User: The target is a DUF2383 domain-containing protein from Marinomonas.

Target sequence: MLRFYRRGKLAIDVRILQDMVSICYDGMMANFDFCRKATNTLDKQVFRRLGDVFQLYCETIWDMIEKHKSPNTTHHQAASALSGSVGDAYWQSQQMPLAQQPQRLIQVNQYVARQLEKLLQQVNTKSLMKALTKPLSQLKVQLDNAQRQRLAAQRENLTTVVS

Starting minibinder sequence: VPMIFPLSPFTSLSTMLEFPRLANALDQVMDKVLERPDGKATEEEKKEIKELTKKIKKVIKKMDPKSRKEHEKFLKDMLKEFKEKVKKK

Co-folded model of the target and the binder:
């Protein structure tokens, strides 16, 4: 009884982590996609970094899944309602005029970070919670840094005229 | 055509994650070439583009049929866009 109860809770936690992997994967792909489309060097740098940040968190979660999930490695669960909503938000940002996409993409990235935090709060296993909390905080810092970097460059462009 | 591909439930995560690592590396080499005024790749850069493209094709072949089709189109479009940008130099 107790042994199956613990395995049941771990199985629920692994499912939560699989949802987190899925939405991090979408974030990684969306930010890399805009990096390729961007026409200026700053946006290429910013959105490549954001893709890298989502990729790192995705890999961190995957490592936790592998350490706690015995050999079920070949298939992922079908998309949850949340992962469908995230995918739709990123897809909708891609439908906007190119000039508007980076601002919208930053907003969707921030929404995703909030959803990752909500999902992590539902994890029962303390070691999983502990392992994933600081990396999520680091992801949120990198999202804020990217926004500040873009805003600073926008101010510089407005003030670059010497006259 | 949307450029975001949902994570496949039928392909291993390690395979799915290997693709963006290689695609990002290829994009970085392509950006280096395009930063040059003449847009001419060095012999080393030409070799690197060819090797990365080959590695990406191998990763795509490990994917389920639907993901394979989507990622093959992405790679084709990426290479086509690069060639067009070089031609305009």
């Amino acid at each position: 009884m107790l042994r199956f109860y613990r395995r049941g809770k771990l199985a629920i936690d692994v499912r939560i982590l699989q949802d987190m992997v899925s939405i991090c994967y979408d974030g990684m792909m969306a930010n890399f996609d805009f990096c390729r489309k961007a026409t200026n060097t700053l946006d290429k740098q910013v959105f490549r970094r954001l893709g890298d940040v989502f990729q790192l968190y995705c890999e961190t979660i995957w490592d936790m899944i592998e350490k706690h999930k015995s050999p079920n490695t070949t298939h992922h669960q079908a998309a949850s309602a949340l992962s469908g909503s995230v995918g739709d938000a990123y897809w909708q940002s891609q439908q906007m005029p190119l000039a508007q996409q980076p601002q919208r993409l930053i907003q969707v990235n921030q929404y995703v970070a909030r959803q990752l935090e909500k999902l992590l709060q539902q994890v029962n296993t303390k070691s999983l919670m502990k392992a994933l909390t600081k990396p999520l905080s680091q992801l949120k810092v990198q999202l804020d840094n990217a926004q500040r970097q873009r805003l600073a460059a926008q101010r510089e462009n407005l003030t670059t005229v010497v006259s | 055509v949307p450029m975001i591909f949902p994570l496949s439930p039928f392909t291993s995560l390690s395979t799915m994650l290997e693709f963006p690592r290689l695609a990002n590396a290829l994009d970085q080499v392509m950006d280096k070439v395009l930063e040059r005024p003449d847009g001419k790749a060095t012999e080393e850069e030409k070799k690197e583009i060819k090797e990365l493209t080959k590695k990406i094709k191998k990763v795509i072949k490990k994917m389920d049929p639907k993901s394979r089709k989507e990622h093959e189109k992405f790679l084709k479009d990426m290479l086509k866009e690069f060639k067009e940008k070089v031609k305009k130099k």

Advisor: All structures and binding effects here are predicted from modelled interfaces, not measured.

User: The first trial is Q28E, in the binder's first helix, where Q28 rests against target R48. Should it be considered a predicted downgrade?

Advisor: No, essentially a lateral move. E28 also rests against R48, without forming a salt bridge despite its negative charge. The starting design remains the parent, the best design so far.

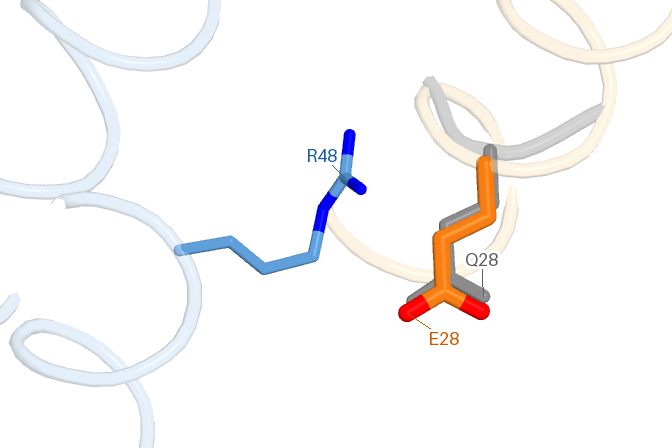
Q28E beside target R48, with the old side chain gray, the new one orange and target residues blue. Throughout, dashed lines are the polar contacts of just the one model drawn; the text counts only contacts that most of the models share.

User: Binder H71, in helix 3, grazes target Y25. Is predicted binding impaired by H71N?

Advisor: No, it's preserved, and the parent stays. N71 has no stable target contact, and binder P2 and M78 lose target W91 and R36, respectively. These contacts appear dispensable here.

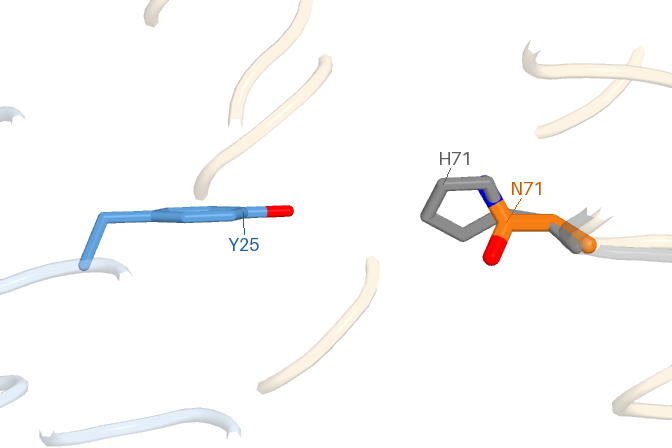
H71N near target Y25.

User: Binder loop residue L7 lies against target S22 and Y25. Would ordering L7M give me a better predicted binder?

Advisor: No, an equivalent one, so L7 stays. Methionine covers the same residues, suggesting that either hydrophobic side chain fits.

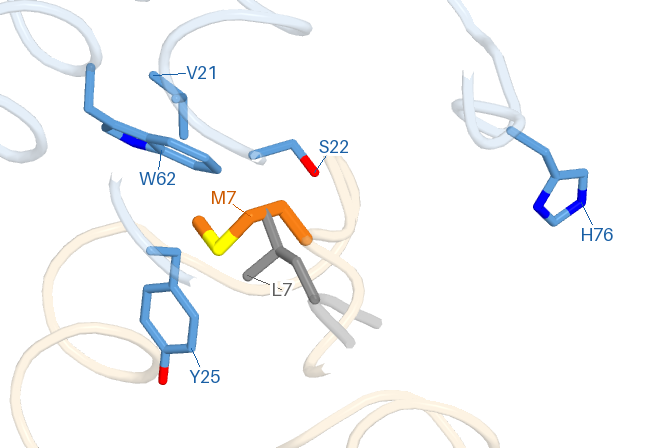
L7M with target V21, S22, Y25, W62 and H76.

User: In binder helix 1, M16 leans on target Y25. Does M16F count as a downgrade?

Advisor: No, it is predicted to be a sideways step and isn't kept. F16 still meets Y25 and adds a backbone hydrogen bond to it. The binder's opening loop gains contacts while its L17 loses target M28, so the changes may cancel.

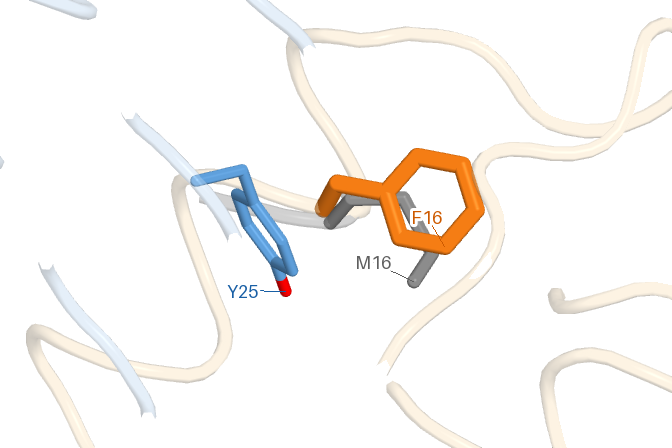
M16F beside target Y25.

User: The next trial combines S8I, N24W and D31N. Binder loop residue S8 has no lasting target contact. In helix 1, N24 touches target F32 and hydrogen-bonds to R48, while D31 forms salt bridges with target K44 and R48. Is binding impaired?

Advisor: Yes, predicted binding is impaired, and the swaps are dropped. The variant cannot be placed reliably, so its contacts are unknown. Tryptophan's bulk or the lost negative charge could be responsible, but neither is tested alone.

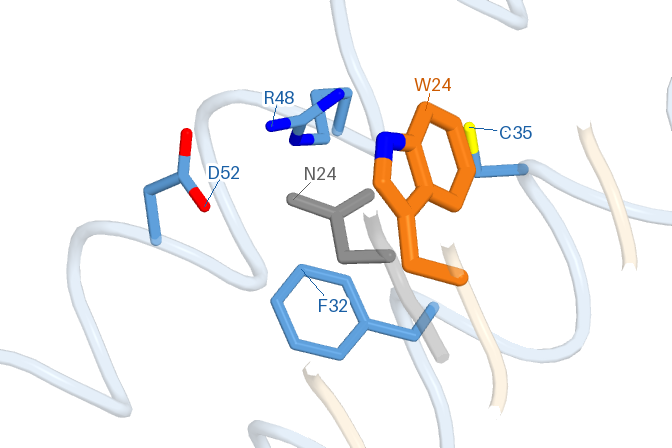
N24W with target F32, C35, R48 and D52.

User: Binder M78, in helix 3, sits against target R36. Would M78W give me a better binder than I have now?

Advisor: Yes, a far better one by prediction, and it becomes the parent. W78 still meets R36, and an aromatic ring may suit arginine's flat, charged end. The binder's opening loop could also contribute: V1 and M3 gain backbone hydrogen bonds to target R36 and D33, respectively, and M3 reaches target F32.

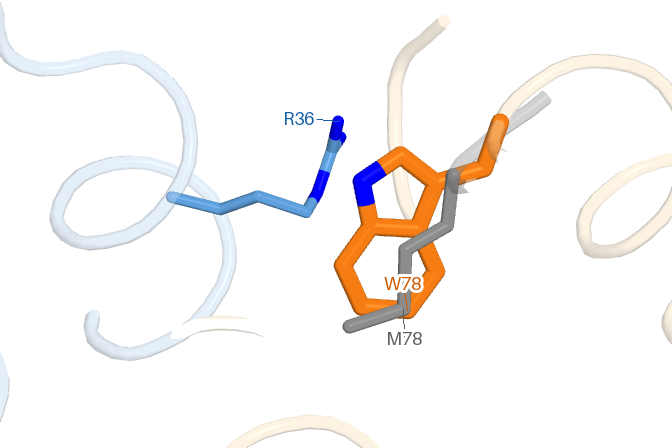
M78W beside target R36.

User: Binder loop residue P9 only brushes target H75 and H76. Is P9V a downgrade from this parent?

Advisor: Yes, a large predicted downgrade, so P9 stays. No dependable bound arrangement emerges. Such faint contacts hardly explain the loss; proline's rigid ring may instead hold the loop in shape.

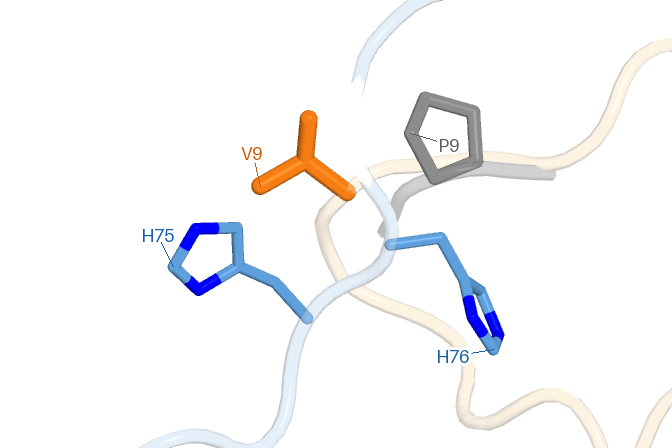
P9V near target H75 and H76, with the variant laid onto the parent's pose.

User: Binder Q28 still lies against target R48. Does Q28E impair binding now that the binder carries W78?

Advisor: Not at all; predicted binding is enhanced, and E28 joins W78 in the parent. This time glutamate forms a salt bridge with R48, a plausible source of the gain, though contacts also shift at binder I4, F5 and L17. The swap's value apparently depends on the surrounding sequence.

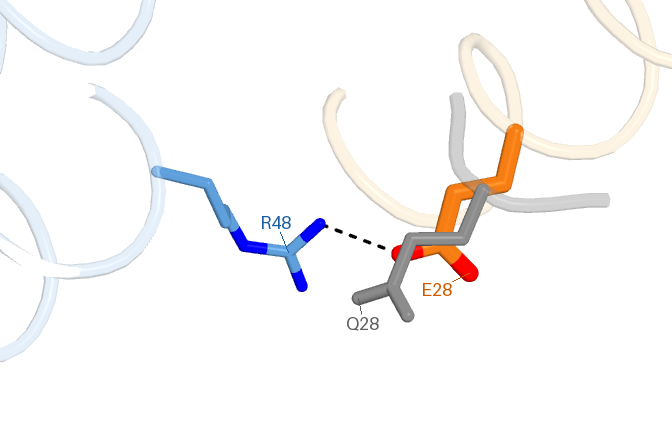
Q28E beside target R48.

User: In binder helix 1, P20 nestles against target M29 and F32. Would ordering P20T get me a better binder?

Advisor: No, a far worse one is predicted, and the parent stands. T20 keeps target F32 but trades M29 for M28, while binder L17 loses target Y25. The helix may sit less snugly on this hydrophobic patch.

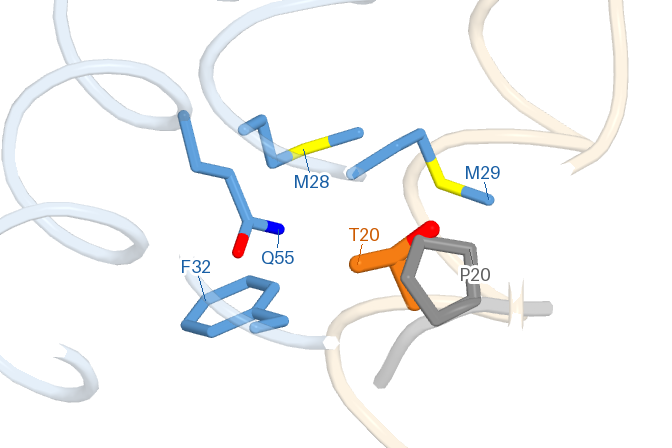
P20T with target M28, M29, F32 and Q55.

User: Binder N24 contacts target F32 and R48. Should I regard N24S as a downgrade?

Advisor: Yes, a predicted downgrade, so N24 stays. Serine keeps F32 but loses R48, probably because it is too short to span both. A salt bridge gained between binder D31 and target R48 apparently doesn't compensate.

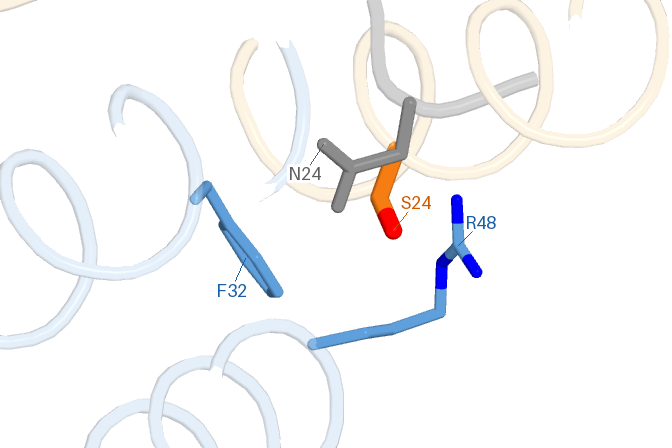
N24S with target F32 and R48.

User: Next come V1M, F10N and M16Y together. In the binder's loop, V1 makes a backbone hydrogen bond to target R36, and F10 skims target H76. Binder M16 meets target Y25 through packing and a backbone hydrogen bond. Does binding suffer?

Advisor: Yes, predicted binding suffers greatly, and none is kept. Neither M1 nor N10 holds a target contact, and Y16 touches Y25 without the hydrogen bond. Binder L17 also loses Y25. A looser hold on target R36 and Y25 may explain this, but no single swap can be blamed.

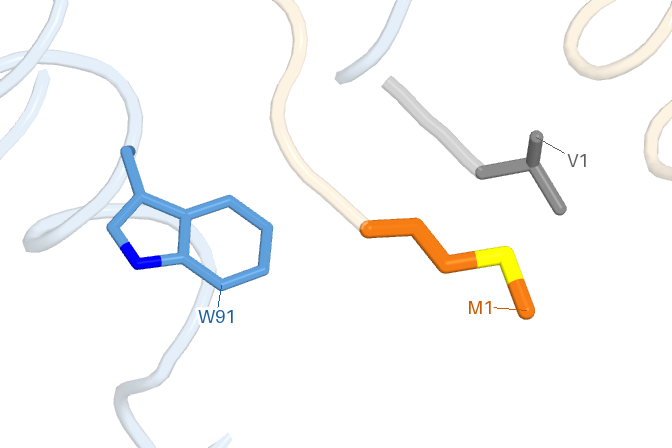
V1M near target W91, with the old binder laid onto the new pose.

User: Now take L7I, P20T and W78M. Binder L7 touches target S22 and Y25, P20 touches target M29 and F32, and W78 touches target R36. Would this combination give me a better binder?

Advisor: Yes, a better predicted binder, which becomes the parent. I7 keeps Y25, T20 spans target M28, M29 and F32, and M78 only grazes R36. Binder M3, F5 and L13 gain target R36, M29 and Y25, respectively, although M3 and I4 give up other contacts.

The result is surprising, since P20T alone was strongly disfavored and W78 had been a large gain. The swaps may jointly let the loop and helix settle differently. L7I is never tested alone, so it cannot take the credit.

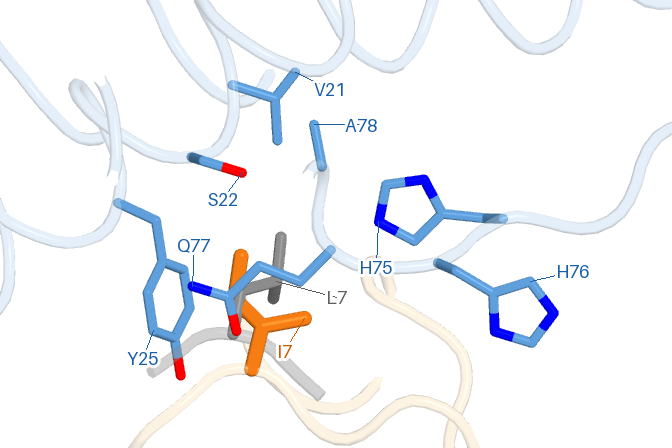
L7I with target V21, S22, Y25 and H75 through A78.

User: Binder N24 now lies against target F32 and R48 and hydrogen-bonds to target R48 and D52. Is N24F a step down?

Advisor: Yes, a steep one in the predictions, and it is dropped. Phenylalanine touches target F32, C35, R36 and R48, but the hydrogen bonds vanish, as does binder D27's salt bridge to R48. Extra packing seems a poor substitute for this polar network.

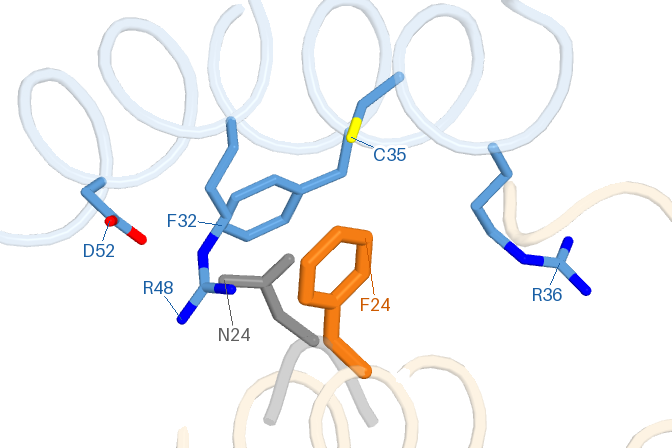
N24F with target F32, C35, R36, R48 and D52.

User: In binder helix 1, D27 forms salt bridges with target R36 and R48. Is binding impaired by D27K?

Advisor: Yes, it is predicted to be severely impaired, so D27 stays. Lysine loses the bridges and scarcely reaches R36, and binder N24 stops hydrogen-bonding to R48. The arginines likely repel the new positive charge.

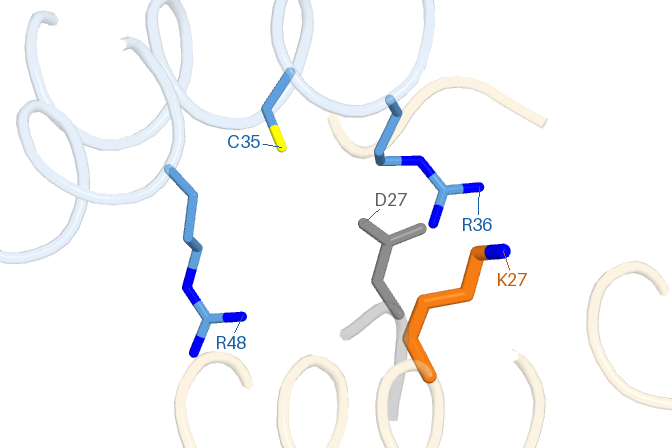
D27K with target C35, R36 and R48.

User: Binder S14, in helix 1, hydrogen-bonds to target W62. Would ordering S14Y improve on the parent?

Advisor: No, expect a far worse binder. Tyrosine lies against W62 and hydrogen-bonds to target D63, but binder L17 loses target C58, and binder N24 loses its hydrogen bonds to target R48. The large ring may push the helix out of position.

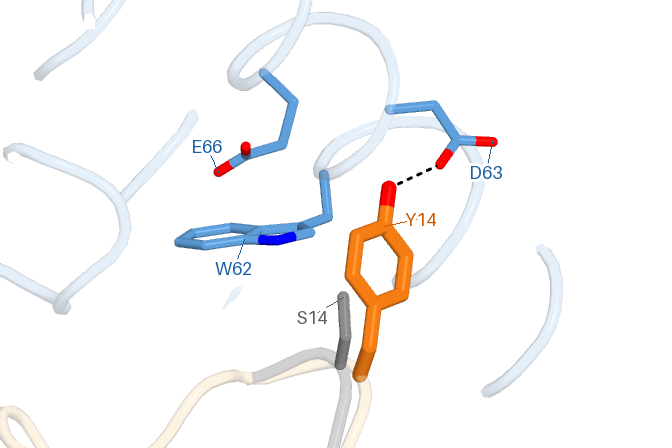
S14Y with target W62, D63 and E66.

User: Which design comes out best overall?

Advisor: The one carrying L7I, P20T and Q28E, with methionine restored at 78. It is predicted to bind far better than the start, and its interface is modelled with confidence.

Final sequence: VPMIFPISPFTSLSTMLEFTRLANALDEVMDKVLERPDGKATEEEKKEIKELTKKIKKVIKKMDPKSRKEHEKFLKDMLKEFKEKVKKK

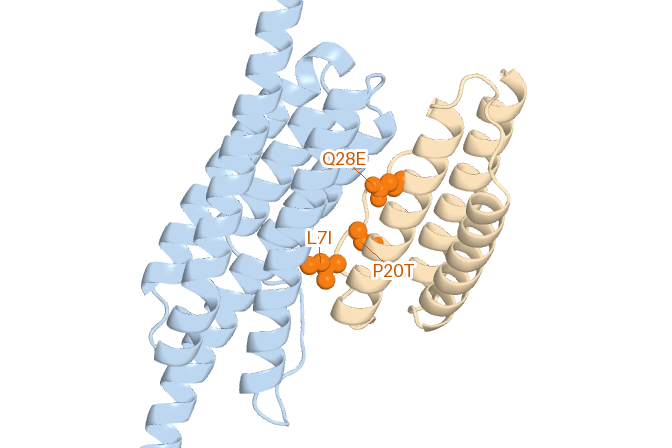
The final complex, with the target pale blue, the binder pale orange and side chains that differ from the start as orange spheres.

User: What does this target want from a binder?

Advisor: The predictions favor an interface carried by the binder's first helix and opening loop. Hydrophobic M3, F5, I7, L13, M16 and L17, together with T20, cover target Y25, M28, M29 and F32. Threonine at 20 is favored only alongside L7I and W78M, so those positions are best judged together.

They also favor complementary charges. Acidic binder D27, D31 and E81 engage the patch of target R36, K44 and R48, and binder R21 pairs with target E59. Binder E28 helps in one background, though it has no salt bridge in the final model. Compact polar side chains suit binder positions 14 and 24: serine for target W62, and asparagine for target R48 and D52.

The predictions argue against aromatic bulk at binder positions 14 and 24, shortening N24 to serine, a positive charge at 27, and replacing P9 with valine.